# Replacements in a minibinder against xanthine phosphoribosyltransferase

The target, xanthine phosphoribosyltransferase from a Methylocystaceae bacterium: MKYEMISWARFHQDCRLLAEKLNSLGSFSTLIAVTRGGLAPAAILARELDIRIVETIGIKSYEQETQRGAASVIKGLSGAIATRPVEEILVIDDLADTGTTAQALRRILPGATFVAPYVKPQGACFIDHFIAQFPQDVWIYFPWDTDQDSLYRAPLARKEGAGV

The starting binder, 84 residues long: MALKDAIVAYFRKAVREGKPSDEEIIEIIAALIPLVQGEDATEVLKDKEVRERIRKLAADPSLSDEEFLNKLIEYIEYARKQAQ

Predicted complex (target, then binder):
Amino acid sequence: MKYEMISWARFHQDCRLLAEKLNSLGSFSTLIAVTRGGLAPAAILARELDIRIVETIGIKSYEQETQRGAASVIKGLSGAIATRPVEEILVIDDLADTGTTAQALRRILPGATFVAPYVKPQGACFIDHFIAQFPQDVWIYFPWDTDQDSLYRAPLARKEGAGV
Amino acid sequence: MALKDAIVAYFRKAVREGKPSDEEIIEIIAALIPLVQGEDATEVLKDKEVRERIRKLAADPSLSDEEFLNKLIEYIEYARKQAQ
């Protein structure tokens, strides 16, 4: 099994490089993080680009039906951004693997700029700017999912047979 | 262009081009209605007749985008009351 581990240091550096690229391209006033993976890069981008209007969107993709990337919004956008200029909106996720999420979001955020620090080949065409591309068959371990003793640590709230 | 206006324009263009699928209608309208009303529309969008009415409104060449949005909001409110 092929895998890539992303350290916090590398992740921070890559997100700052992404912010530098975006800052050179235009003025962005609204940031939408695709939950949950987009939260970590959003924190860095919001700070570096001095964006104070930060919103989240929660989305679940229907992969079996997804030739067009159909999806279900499980946490929508608020009216606070309804009048924001769409050309000043950034949409951030941590990885575009198959691109299903980005494809669906482009239908509800038409004209926004889609970014991620990382892509795989199938997702790359749905992302306007990224920093690194990994092969499609490589599993990516993000620093919030790993432990110094393992490649993956389950979320603490997930029940595994509680104590007494 | 305001986000709500971009969504309306995108949606109406897609309908006139023989798109979108029923799933895509649910997706787009379920995102748009909370932006402009603050209330969820997901349940009423499960009704096929509701989705077909929305397609007809979007395709109507006599309606401006603003008129379409106003009529869409009115129709969603009506459909929501019928489901209560």

The site comprised a target helix carrying Ile81, Ala82 and Thr83, another carrying Arg107 and Ile108, and neighbouring loops and strands. The binder met it with its N-terminus and first two helices. All structures and outcomes here were predicted by a model, not measured by experiment. Each step altered the best design so far, called the parent sequence.

## Step 1: Leu3 to Glu, Ile28 to Val

Binder Leu3 lay against target Ile81, Ala82, Ile89 and Leu109, with backbone hydrogen bonds to Ala82 and Arg84. Binder Ile28 touched target Arg107. As a result of the replacements, predicted affinity fell sharply, and no reliable bound structure emerged. Burying a carboxylate among hydrophobic groups was probably costly, although Val28 may have contributed.

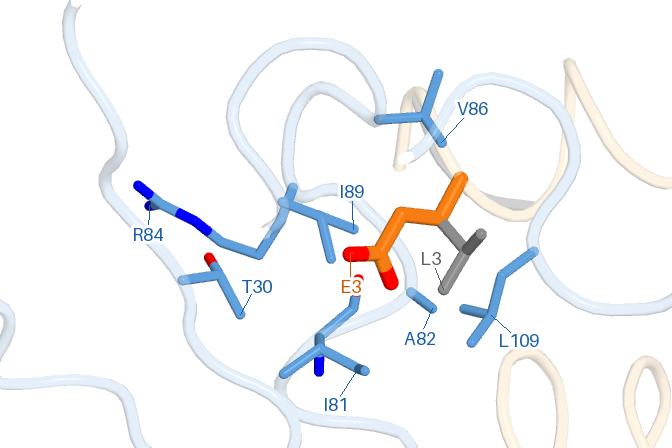
Leu3 to Glu, overlaid on the parent's pose near target Ile81, Ala82, Ile89 and Leu109, with the old side chain gray, the new orange and the target blue. Here and below, any dashes link polar atoms that lie close in one sampled model; the text follows the consensus of the predictions, so the two can differ.

## Step 2: Ala2 to Ser, Tyr10 to Ile

Binder Ala2 touched target Thr83, and Tyr10 rested on target Arg107 and Pro110. The predicted change in binding was a decrease. Ser2 kept its contact, but Ile10 reached only Pro110. Among other shifts, binder Met1 lost its hydrogen bond to target Glu87. A ring may cover Arg107 better than a short branched chain can, though neither replacement was tested alone.

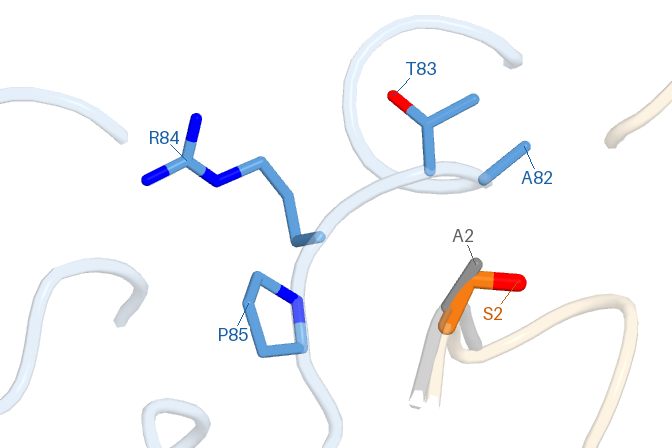
Ala2 to Ser, beside target Ala82, Thr83 and Arg84.

## Step 3: Ala31 to Pro

Binder Ala31, in the second helix, sat against target Ile108. According to the model, proline severely compromised binding, leaving no trustworthy placement of the binder. Proline lacks a backbone amide hydrogen and probably distorted this contact helix.

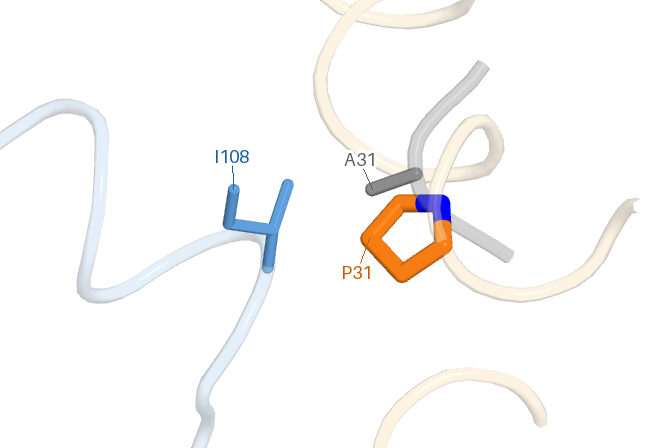
Ala31 to Pro, overlaid on the parent's pose near target Ile108.

## Step 4: Ile7 to Gln, Ile28 to Met

Binder Ile7 touched target Ile108 and Pro110, while Ile28 touched target Arg107. Predicted binding went up, and this variant became the parent sequence.

Gln7 hydrogen-bonded to the backbone of Ile108 and still met Pro110, while Met28 stayed on Arg107. Binder Glu27 gained packing against target Ala104 and Ile108, and Leu35 left target Ala82. The glutamine amide may have satisfied an exposed backbone group, and flexible methionine may have let the helix settle, but their effects could not be separated.

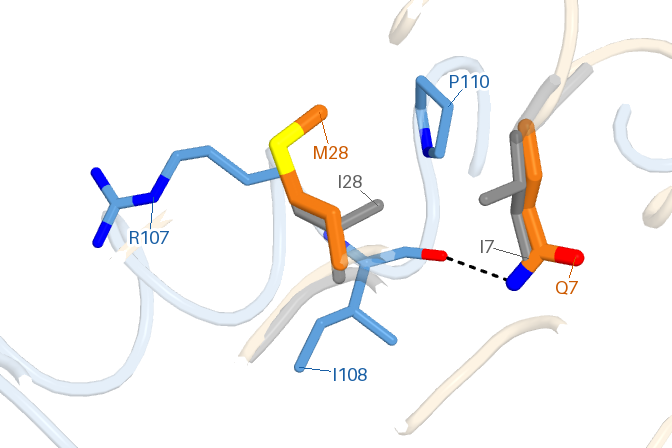
Ile7 to Gln and Ile28 to Met, with target Arg107, Ile108 and Pro110.

## Step 5: Ala6 to Trp, Pro34 to Thr

Binder Ala6 touched target Val86, whereas Pro34 had no lasting target contact. When these replacements entered the parent sequence, predicted binding was greatly weakened, and the model could not dock the binder convincingly. Tryptophan may have been too large for the space beside Val86, though Thr34 was not ruled out.

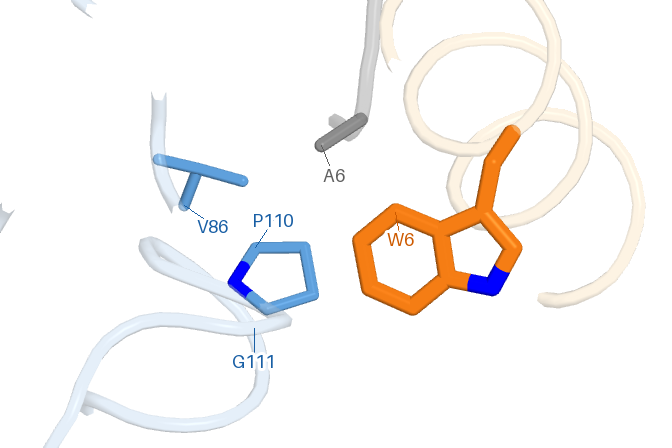
Ala6 to Trp, overlaid on the parent's pose near target Val86 and Pro110.

## Step 6: Lys4 to Asn, Leu35 to Met

Binder Lys4 contacted target Ala82, including a hydrogen bond between backbones, and Leu35 lay against target Leu77 and Ser78. The expected effect on affinity was strongly detrimental, with no dependable complex. Asparagine's low helix propensity could have unsettled the start of the first helix, or methionine could have fitted less well than leucine.

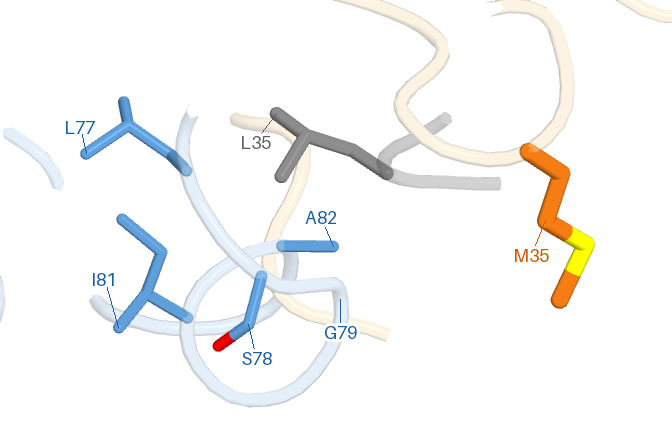
Leu35 to Met, overlaid on the parent's pose near target Leu77, Ser78 and Ala82.

## Step 7: Lys46 to Gln

Binder Lys46, in the third helix, made no persistent target contact. After the replacement, predicted affinity held, and the parent sequence was retained. Gln46 also stayed clear of the target, which probably explained why losing the charge mattered little.

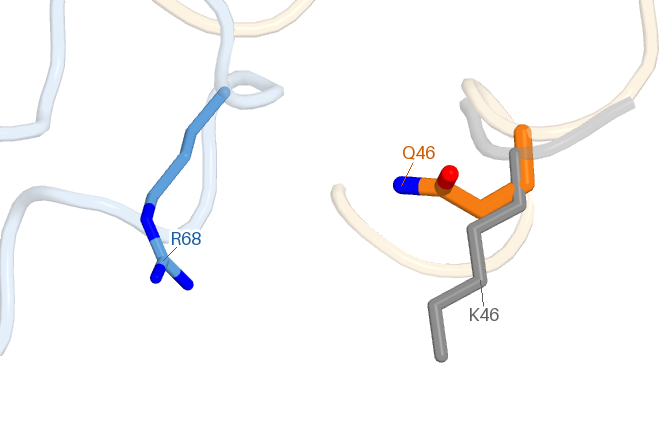
Lys46 to Gln, shown with target Arg68.

## Step 8: Tyr10 to Phe

Binder Tyr10 rested on target Arg107 and Pro110. The computed change in binding was an increase, and Phe10 was carried forward. The ring kept the same partners, and binder Glu27 gained a hydrogen bond to the backbone of target Ala71. The hydroxyl seemed dispensable, and removing it may have allowed slightly different seating.

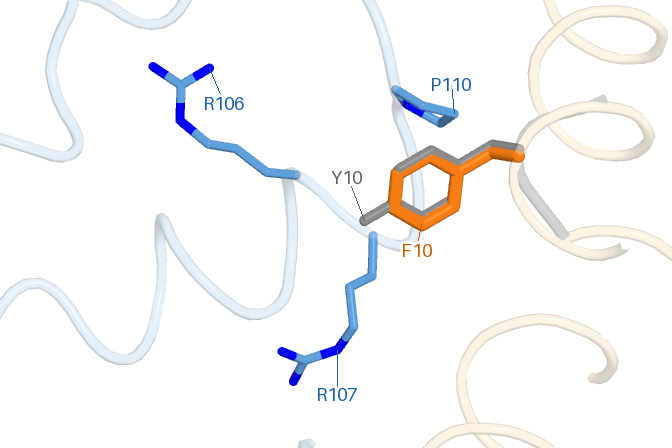
Tyr10 to Phe, with target Arg106, Arg107 and Pro110.

## Step 9: Leu3 to Val, Pro34 to Gln

Binder Leu3 occupied the hydrophobic patch around target Ile81 and Leu109, and Pro34 had no regular partner. In the model, the pair appeared to boost binding, and both joined the parent sequence.

Val3 kept the backbone hydrogen bonds and packing on target Ile81 and Ala82, trading Ile89 and Leu109 for Val86. Gln34 hydrogen-bonded to the backbone of target Leu77. Binder Leu35 regained target Ala82, while Gln7 left Pro110. The new hydrogen bond, a more regular helix without proline, or valine's fit could each have helped.

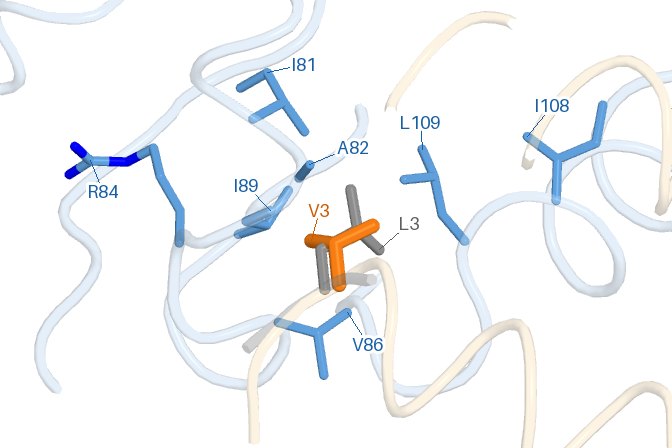
Leu3 to Val, with target Ile81, Ala82, Val86, Ile89 and Leu109.

## Step 10: Glu24 to Ser, Glu27 to Asp

Both binder glutamates formed salt bridges with target Arg107. Glu27 also bonded to the target's Ala71 backbone and touched Ala104 and Ile108. Predicted binding went down steeply, and no credible bound arrangement remained. Serine removed a charge and aspartate shortened the other's reach, so both charge and length may have mattered.

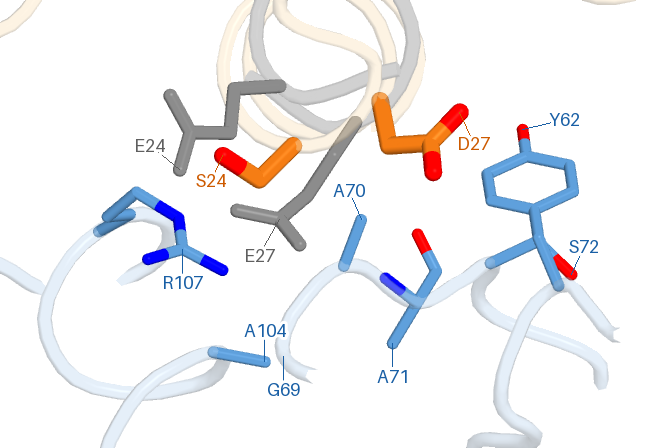
Glu24 to Ser and Glu27 to Asp, overlaid on the parent's pose near target Ala71, Ala104 and Arg107.

## Step 11: Ala2 to Ile, Glu27 to Arg

Binder Ala2 touched target Thr83, and Glu27 paired with target Arg107. With these replacements in the parent sequence, modelled binding was much weaker. Ile2 added contact with target Arg84. Arg27 still met target Ala104 and Ile108, but lost the Ala71 hydrogen bond and placed a positive charge near Arg107. Exchanging attraction for repulsion was the likelier cause.

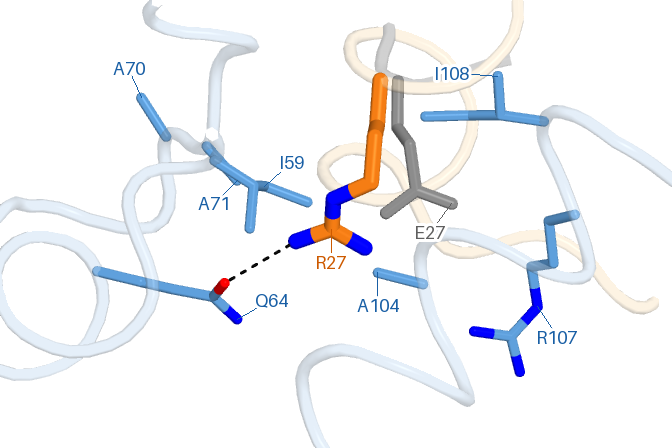
Glu27 to Arg, with target Ala71, Ala104, Arg107 and Ile108.

## Step 12: Phe10 to Pro, Glu23 to Asn

Binder Phe10 covered target Arg107 and Pro110, while Glu23 only grazed target Ala70. The predicted effect on affinity was severely detrimental, and the binder's position became uncertain. Proline removed the aromatic ring and probably disrupted the first helix, making it a stronger suspect than peripheral Asn23.

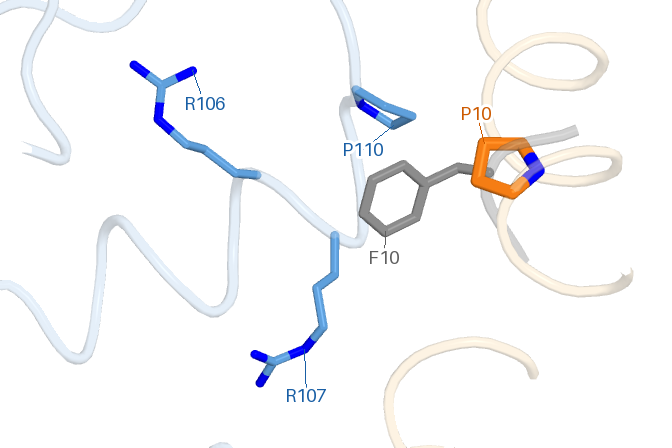
Phe10 to Pro, overlaid on the parent's pose near target Arg107 and Pro110.

## Step 13: Phe10 to Tyr

This replacement restored the hydroxyl to the binder ring lying on target Arg107 and Pro110. Expected affinity held, and the parent sequence kept Phe10. Tyr10 had the same partners, and binder Gln34 gained contact with target Gly76. Phenylalanine's advantage in step 8 therefore seemed modest or dependent on the surrounding sequence.

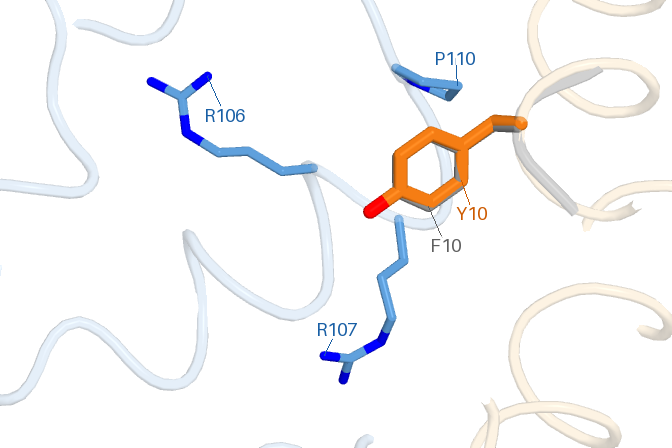
Phe10 to Tyr, with target Arg106, Arg107 and Pro110.

## Step 14: Lys4 to Arg, Ile26 to Val

Binder Lys4 touched and hydrogen-bonded to target Ala82, while Ile26 had no sustained target contact. Essentially no change in binding was predicted, and neither replacement was kept. Arg4 reproduced lysine's contacts, and Val26 stayed off the interface. A backbone hydrogen bond would be expected to survive an exchange between long, helix-friendly residues.

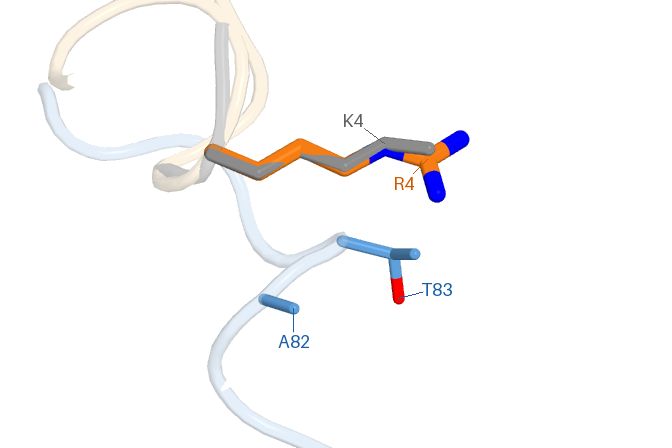
Lys4 to Arg, beside target Ala82 and Thr83.

## Step 15: Glu27 to Ala, Ala31 to Ile

Binder Glu27 engaged target Ala71, Ala104, Arg107 and Ile108, and Ala31 also touched Ile108. By the model's estimate, the pair badly compromised binding, and no well-defined complex formed. Alanine could supply neither the salt bridge nor the side-chain hydrogen bond, and Ile31 may also have crowded Ile108.

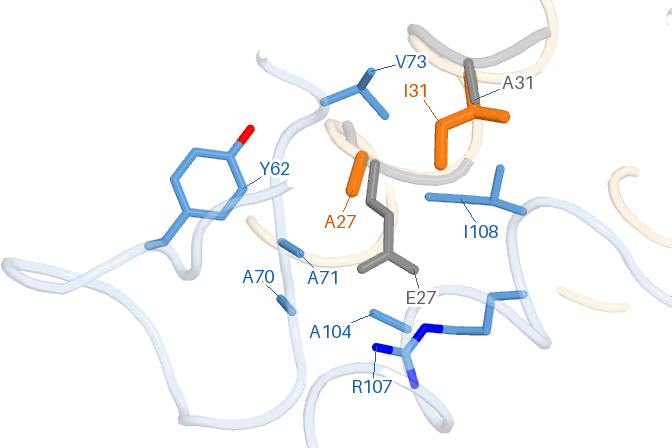
Glu27 to Ala and Ala31 to Ile, overlaid on the parent's pose near target Ala71, Arg107 and Ile108.

## Step 16: Glu27 to Trp, Met28 to Tyr

Binder Glu27 formed its salt bridge with target Arg107, which Met28 also touched. Computed binding went down a long way.

Trp27 spread across target Ala71, Val73, Ala104, Arg107 and Ile108 and hydrogen-bonded to the Ala104 backbone. Tyr28 stayed on Arg107, while binder Leu35 lost target Leu77. Broader packing apparently could not make up for the lost salt bridge and Ala71 hydrogen bond, although the bulk of Tyr28 may also have hurt.

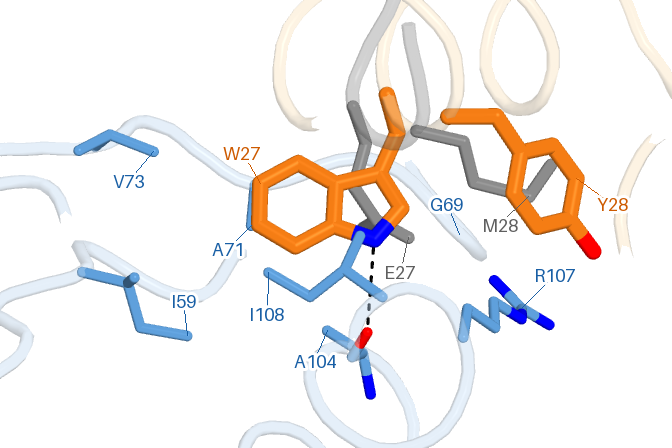
Glu27 to Trp and Met28 to Tyr, with target Val73, Ala104, Arg107 and Ile108.

## Step 17: Met1 to Leu, Glu24 to Arg

The backbone of binder Met1 hydrogen-bonded to target Val86 and Glu87, and Glu24 paired with target Arg107. When the replacements were introduced, predicted binding was drastically weakened, with no secure placement on the target. Charge reversal beside Arg107 was a plausible cause, but a contribution from Leu1 remained possible.

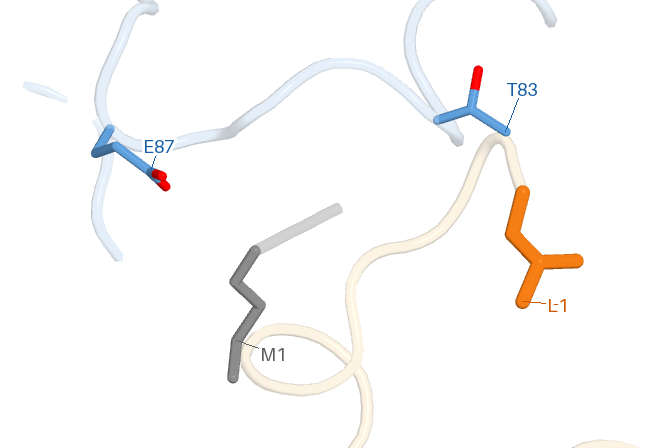
Met1 to Leu, overlaid on the parent's pose near target Thr83 and Glu87.

## Step 18: Met1 to Tyr, Ile26 to Trp

Binder Met1 held target Val86 and Glu87 through its backbone, while Ile26 lay off the interface. The modelled effect on affinity was strongly detrimental. Tyr1 kept the hydrogen bonds, and Trp26 found no stable target partner. Binder Val3 gained target Leu109, and Glu27 lost target Ile108. These small shifts did not explain so large a decline.

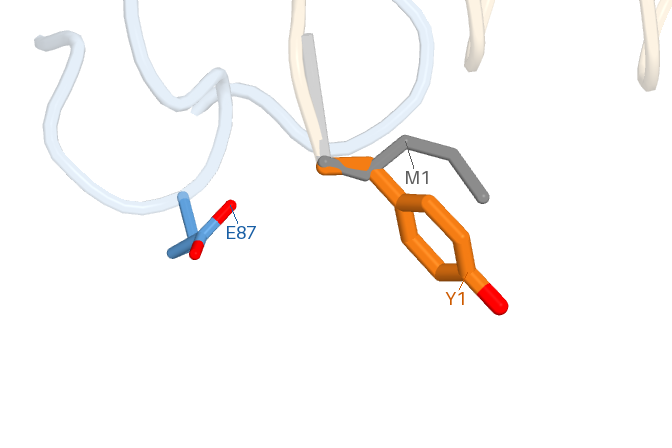
Met1 to Tyr, beside target Glu87.

## The resulting design

The best design overall came from step 9 and combined Leu3 to Val, Ile7 to Gln, Tyr10 to Phe, Ile28 to Met and Pro34 to Gln. Its interface was modelled with confidence, and it was predicted to bind far better than the starting binder.

Its sequence: MAVKDAQVAFFRKAVREGKPSDEEIIEMIAALIQLVQGEDATEVLKDKEVRERIRKLAADPSLSDEEFLNKLIEYIEYARKQAQ

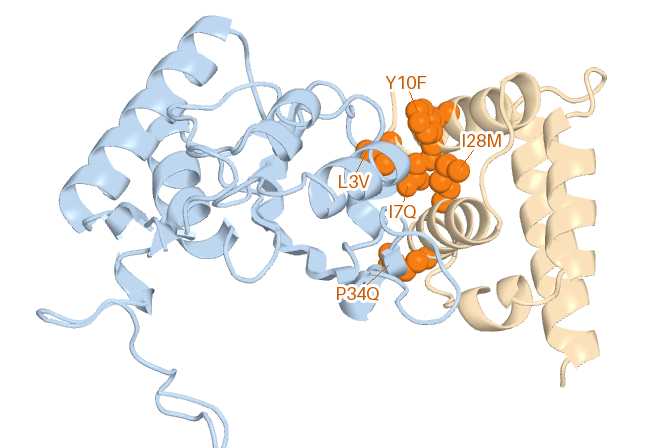
The whole final complex, with the target pale blue, the binder pale orange and side chains that differ from the start as orange spheres.

## What this target wanted from a binder

The predictions favored surrounding target Arg107 with glutamates at binder positions 24 and 27, an aromatic ring at 10 and methionine at 28. Every variant that altered either glutamate fared far worse, although each carried a second replacement.

Near target Ile81 and Ala82, they favored aliphatic side chains: valine or leucine at binder position 3 and leucine at 35. Binder positions 1, 3 and 4 supplied backbone hydrogen bonds, with lysine or arginine acceptable at 4. Glutamines at 7 and 34 reached the backbone of target Ile108 and Leu77, and each arrived in a pair of replacements that improved predicted binding.

The predictions argued against positive charge at binder positions 24 and 27, and against proline at 31 and probably 10. More tentatively, they disfavored charge at 3 and bulk at 6, 26 or 31. Extra packing was not predicted to compensate for losing a well-placed charge.